# Shaping a minibinder for a Selenomonas endonuclease domain protein

The target is an endonuclease domain-containing protein from an uncultured Selenomonas species. The site of interest spans helices, strands and loops, and mixes positively charged side chains with aromatic ones.

Target sequence: MRHFRATPYAKARSKELRRDMTASERHLWYDYLSKHTPRFHRQRPIGPYVADFFCPDATLIIELDGDVHGGEAQIQHDDQRTHYLENYGFRIIRFRSKDIFKNFEGICAEIENAIGDPTIKGKRY

The starting design is a minibinder of 90 residues: MKKVERKIEKVKIRIAFDFMFLEEDIDDFIDASKELKELKKNGKKKSKKKIQLYKDSYNDIKGYLEDFKKLKKELKKLEKEAEKLKKEEQ

Here is the predicted structure of the unmutated complex.
Amino acid sequence: MRHFRATPYAKARSKELRRDMTASERHLWYDYLSKHTPRFHRQRPIGPYVADFFCPDATLIIELDGDVHGGEAQIQHDDQRTHYLENYGFRIIRFRSKDIFKNFEGICAEIENAIGDPTIKGKRY
Amino acid sequence: MKKVERKIEKVKIRIAFDFMFLEEDIDDFIDASKELKELKKNGKKKSKKKIQLYKDSYNDIKGYLEDFKKLKKELKKLEKEAEKLKKEEQ
């Protein structure tokens, strides 16, 4: 656990994010993940980063991205985050926030696929 | 034997994360409780946002307690299995 201890920044940020989730995050959490077994956690600090949703049992992190896949700096930051988390055995899958409302059932099915298949990682849906 | 040891390690990691996140939810619950008590003391309406934070942290804490109970039983079973396999390999 030594490398998973939250930094002070990540702790503070995670508290803000839990307090003020987006509409897409609330939909996915309250209508699916909060009822799920194995258990998910929402907006949790893992090292220097905040995971949107995390299932320890599957070592799976789910991230909701906005519609803007930003410029070079945003892509590089996402890559640094992914390298850090995957280096410690976490798997990351990403969905677009708009798809939470447009294709909720499909997103839930993909999450179940990822839980059941540990080779699924790094996928952007 | 290695398979059982891997399962034990996985359960321990899950317990460690639940414990770490329990601390976060306890802090959220205490903060929300203090804010709601202060609003009531001053005769002010309760905030929907603060009520939701209270409910979320309470439900998360409850879920962790259920999860700890399950994981404790699983860990005991796996540790008994590992001990049995160790004796058989001697």

The binder meets the site with two helices. On helix 1, Phe17 and Phe21 lie against a patch that includes the target's Phe4, His41, Phe54 and Phe90, while a run of acidic residues pairs with the target's Lys15, Arg18, Arg19 and Arg44. Helix 2 passes the target's Tyr30, Arg39, His41 and Arg42.

Each candidate below makes one swap in the working design, meaning the best design so far, and is compared with it. All structures and effects on binding come from computational prediction, and none was measured in a laboratory.

## 1. Y64N

With Y64N, the binder's predicted hold on the target tightens greatly. On helix 2, Tyr64 rests against the target's Arg39 and His41 and hydrogen bonds to His41 and Arg44, whereas asparagine only grazes Arg39 and His41. Elsewhere, the binder's Arg14 and Asp67 settle against the target's Pro56 and Arg39 respectively, while the binder's Asp18, Gln52 and Asp56 lose polar contacts.

These contacts do not readily explain so large a gain, though the bulky ring may have hindered the overall fit. Y64N enters the working design.

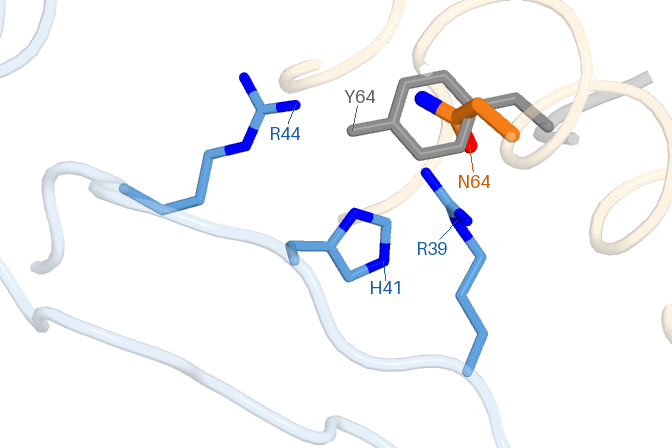
Y64N, with the old side chain in gray, the new one in orange, and the target's Arg39, His41 and Arg44 in blue. Only one of the repeated predictions is pictured each time, with dashes for its possible hydrogen bonds; only those that persist from model to model count as bonds in the text.

## 2. K10H

Predicted affinity for the target after K10H is about the same. Lys10, on helix 1, has no lasting contact with the target, while histidine hydrogen bonds to the backbone of the target's Asp57. The bond seems to add little, perhaps because it replaces bonds to water. Lys10 stays.

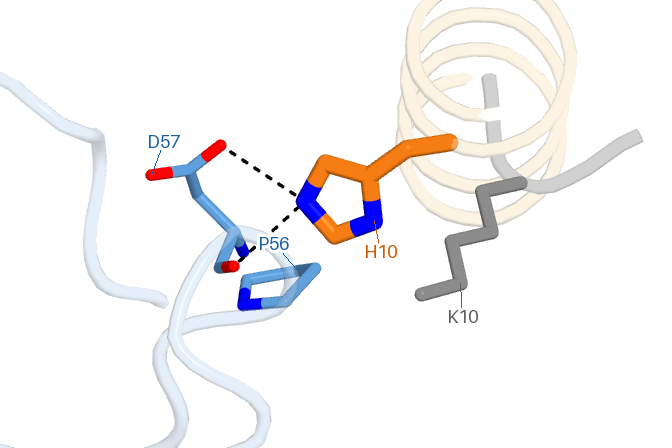
K10H beside the target's Pro56 and Asp57.

## 3. E9D

In the E9D variant, the binder's modelled hold is essentially unchanged. The swap shortens a helix 1 side chain while keeping its negative charge, and neither version steadily touches the target. The working design keeps Glu9.

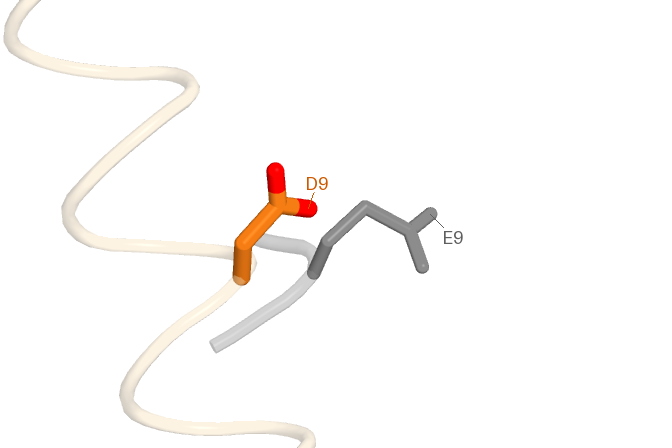
E9D, with no target residue near enough to be drawn.

## 4. D60N

Of the working design and the D60N variant, the better predicted binder is the variant. Asp60, on helix 2, makes a salt bridge with the target's Arg42 and a backbone hydrogen bond to Arg39. Neutral asparagine gives these up and only brushes the target's Arg39 and Arg44.

Meanwhile, salt bridges form from the binder's Asp56 to the target's Arg42 and from the binder's Asp67 to the target's Arg39, although the packing that Arg14 and Asp67 gained in candidate 1 disappears. Removing one acid may let its neighbours pair better with the arginines. D60N joins Y64N in the working design.

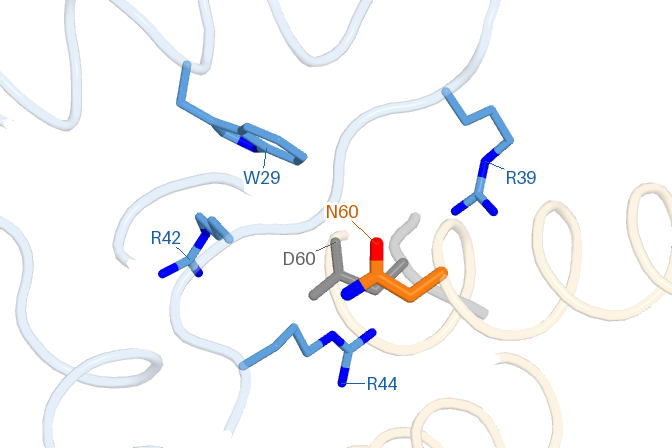
D60N among the target's Trp29, Arg39, Arg42 and Arg44.

## 5. E9D

Swapping in E9D, now with Asn60 in place, is expected to leave an equally good binder. As before, neither glutamate nor aspartate at this position engages the target in a lasting way, and Glu9 remains.

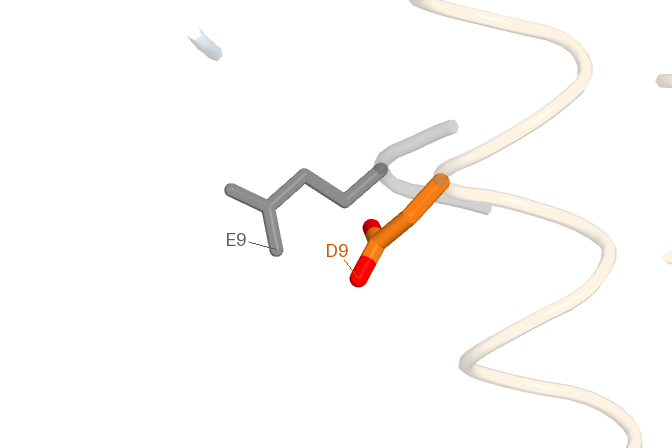
E9D on the binder, with no target residue close enough to show.

## 6. E24Q

With E24Q, the computed hold on the target is about the same. Glu24, on helix 1, forms salt bridges with the target's Arg18 and Arg44 and leans on Pro45. Glutamine keeps the Pro45 contact and hydrogen bonds to Arg44, which suggests that the charge here is dispensable. The swap is not adopted.

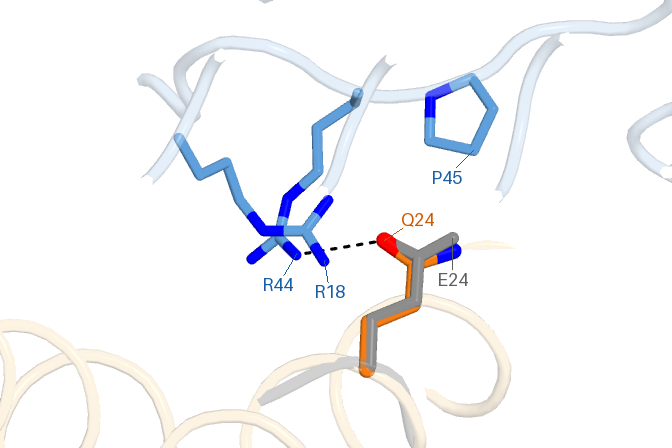
E24Q with the target's Arg18, Arg44 and Pro45.

## 7. D28N

Predicted affinity after D28N is sharply reduced. Asp28, one turn further along helix 1, makes salt bridges with the target's Lys15 and Arg18, while asparagine offers only a hydrogen bond to Arg18. The binder's Glu24 also loses its bridge to that arginine. New contacts from the binder's Met20 and Lys49 to the target's Phe4 and Arg19 do not compensate.

Since aspartate and asparagine are nearly the same size, the lost charge is the likely cause. Asp28 stays.

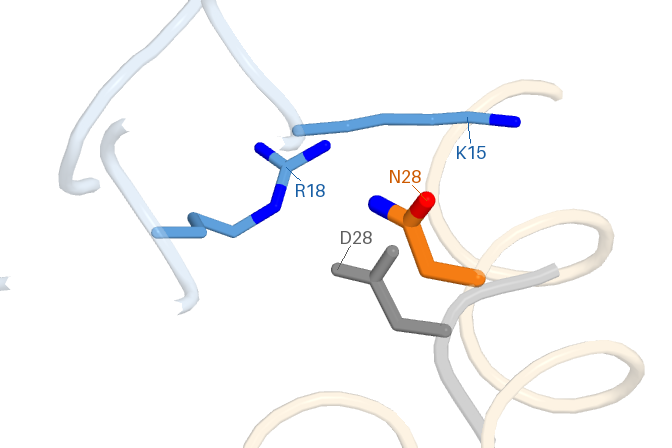
D28N facing the target's Lys15 and Arg18.

## 8. L53F

In the L53F variant, the binder's predicted hold is much as before. Leu53, on helix 2, lies against the target's Arg19. The larger phenylalanine reaches Arg18 as well, and the binder's Lys49 gains a salt bridge with the target's Asp20. The added contact brings no clear benefit, so Leu53 is kept.

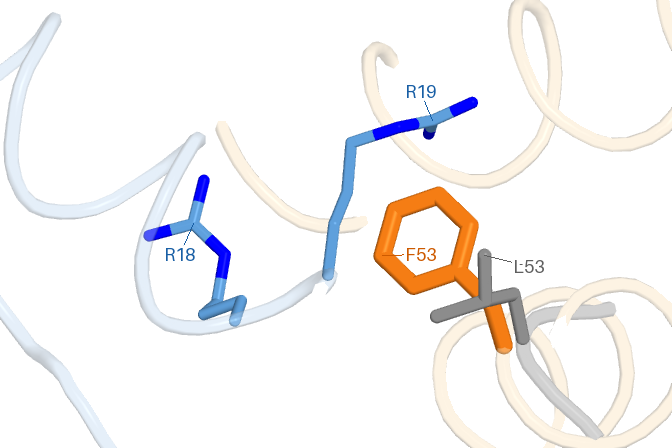
L53F next to the target's Arg18 and Arg19.

## 9. D67A

Between the working design and the D67A variant, the prediction favors the working design. Asp67, on helix 2, forms a salt bridge with the target's Arg39, and alanine has no steady contact at all. The binder's Asn60 picks up a backbone hydrogen bond to Arg39, but this apparently cannot replace the charge pair. Asp67 stays.

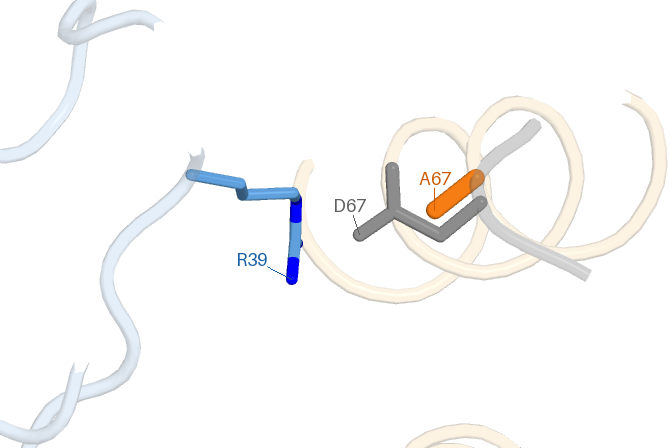
D67A near the target's Arg39.

## 10. I13M

Swapping in I13M leaves the modelled binding about as strong. Ile13, on helix 1, sits against the target's Phe4, and methionine does the same. Either hydrophobic side chain seems to suit that ring, and the working design retains Ile13.

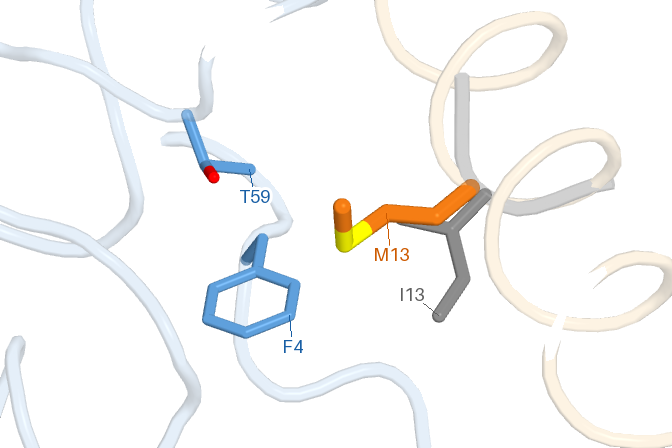
I13M with the target's Phe4 and Thr59.

## 11. N60Y

With N60Y, the binder's predicted hold loosens. Where Asn60 only skims the target's Arg39 and Arg44, tyrosine presses against Trp29, Arg39, Phe40 and His41 and hydrogen bonds to the Phe40 backbone. The binder's Arg14 also regains contact with the target's Pro56.

The contacts alone do not account for the loss. One possibility is that a large ring is awkward to fit along this part of helix 2, as it may be at position 64. Asn60 stays.

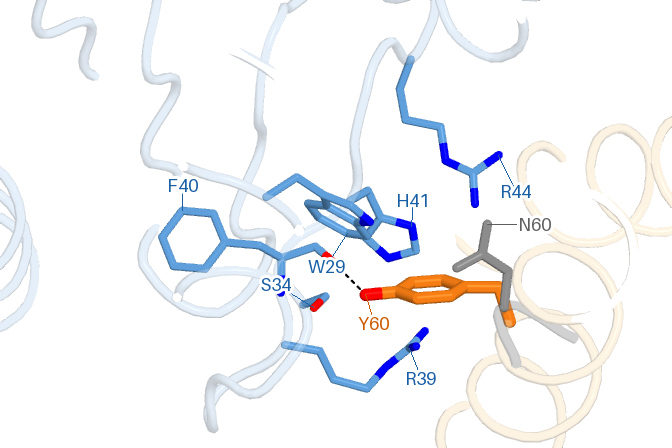
N60Y among the target's Trp29, Arg39, Phe40, His41 and Arg44.

## 12. D56Q

Computed affinity after D56Q is reduced. Asp56, on helix 2, nestles against the target's Tyr30, hydrogen bonds to it, and forms a salt bridge with Arg42. The longer, neutral glutamine instead touches and hydrogen bonds to the target's Trp29, while the binder's Lys49 pairs with the target's Asp20. A short acid appears better matched to Tyr30 and Arg42, and Asp56 is kept.

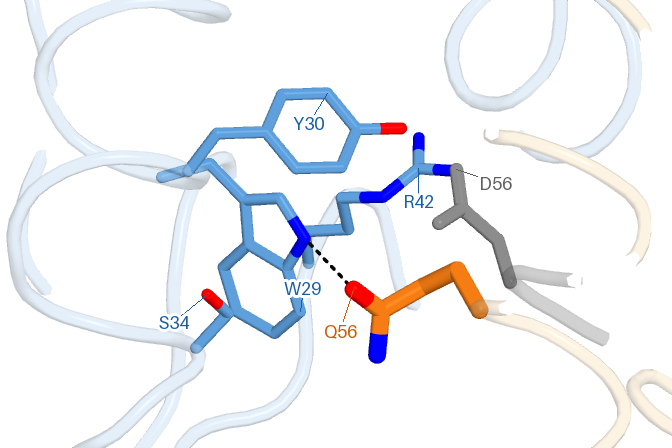
D56Q with the target's Trp29, Tyr30, Ser34 and Arg42.

## 13. E24H

In the E24H variant, the expected hold on the target is about unchanged. Histidine gives up Glu24's salt bridges with the target's Arg18 and Arg44, stays against Pro45, and also meets Lys11. Glutamate, glutamine and histidine all touch Pro45 and fare alike, further evidence that this position does not need an acid. Glu24 remains.

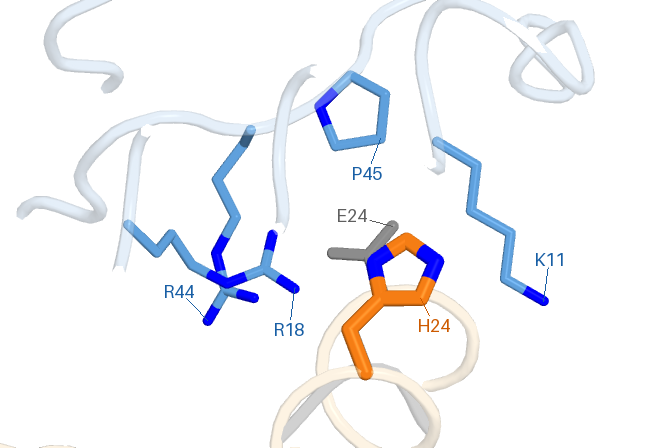
E24H beside the target's Lys11, Arg18, Arg44 and Pro45.

## 14. I13S

Of the working design and the I13S variant, neither is clearly the better predicted binder. Serine loses Ile13's contact with the target's Phe4 but hydrogen bonds to the backbone of Met1 and His3. The polar bonds may offset the lost packing, or the position may simply contribute little. Ile13 stays.

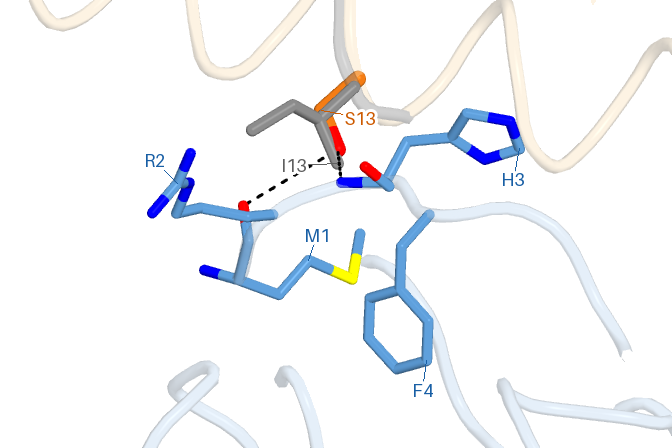
I13S alongside the target's Met1, Arg2, His3 and Phe4.

## 15. F21D

Swapping in F21D is predicted to leave a far weaker binder. Phe21, on helix 1, fits against the target's His41, Arg44 and Phe54. Aspartate still touches His41 and Arg44 and even forms a salt bridge with the latter, but it loses Phe54. The binder's Glu24 and Asp28 also lose their respective bridges to the target's Arg44 and Lys15, while the binder's Met20 gains contact with the target's Phe4.

The ring probably covers a partly nonpolar surface that a small charged group cannot, and it may help seat the rest of the helix. Phe21 is kept.

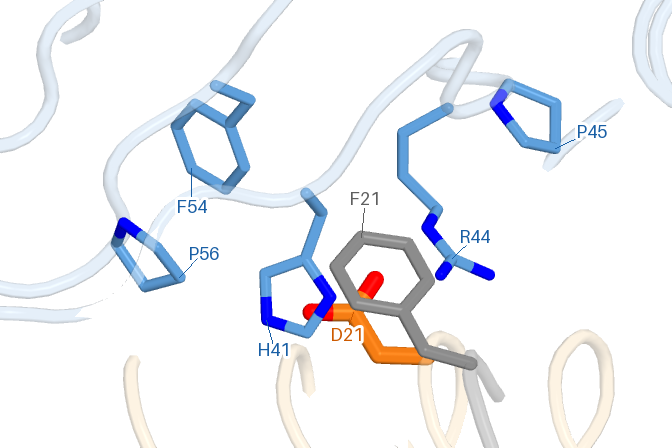
F21D with the target's His41, Arg44, Pro45, Phe54 and Pro56.

## 16. N64Q

With N64Q, the modelled hold is essentially unchanged. In the current working design, Asn64 hydrogen bonds to the target's Arg39, and the longer glutamine bonds to His41 instead. Either amide seems acceptable where tyrosine fared much worse. Asn64 stays.

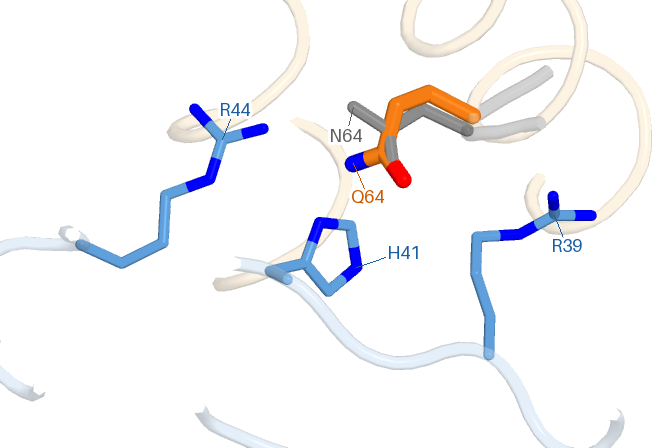
N64Q near the target's Arg39, His41 and Arg44.

## 17. R14A

Predicted affinity after R14A is about the same. Arg14, on helix 1, forms a salt bridge with the target's Asp57, and alanine makes no lasting contact. Elsewhere, the binder's Asp67 gains packing against the target's Arg39. The lost bridge seems to be worth little or to be easily offset, and the swap is not adopted.

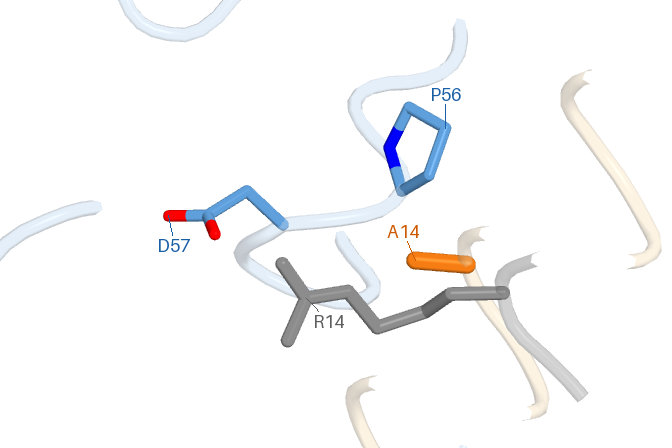
R14A beside the target's Pro56 and Asp57.

## The final design

The best design overall is candidate 4, which carries Y64N+D60N. It is predicted to bind far better than the starting design, and its interface is modelled with confidence.

Final sequence: MKKVERKIEKVKIRIAFDFMFLEEDIDDFIDASKELKELKKNGKKKSKKKIQLYKDSYNNIKGNLEDFKKLKKELKKLEKEAEKLKKEEQ

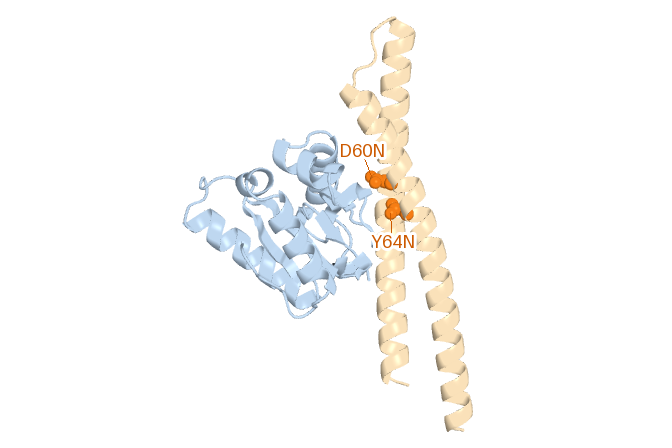
The final complex, with the target in pale blue, the binder in pale orange, and the side chains changed by Y64N+D60N as orange spheres.

## What this target wants from a binder

On helix 1, the predictions favor an aromatic ring at position 21, against the target's His41, Arg44 and Phe54, and an acid at position 28, paired with the target's Lys15 and Arg18. The swaps at these positions cause the largest predicted losses. The binder's Phe17 also sits among the target's aromatic rings, but no candidate tests its contribution.

On helix 2, they favor aspartate at position 56, for the target's Tyr30 and Arg42, and at position 67, for the target's Arg39. Between these acids, neutral amides do best among the residues tried: asparagine at 60, and asparagine or glutamine at 64. Binder positions 9, 10, 13, 14, 24 and 53 tolerate the swaps made there without a clear gain.

The predictions argue against tyrosine at 60 or 64, against removing the acids at 28, 56 or 67, and against aspartate at 21 or 60. Although the site is rich in arginine, it rewards negative charge only in particular places, and a side chain that touches more of the target does not necessarily improve predicted binding.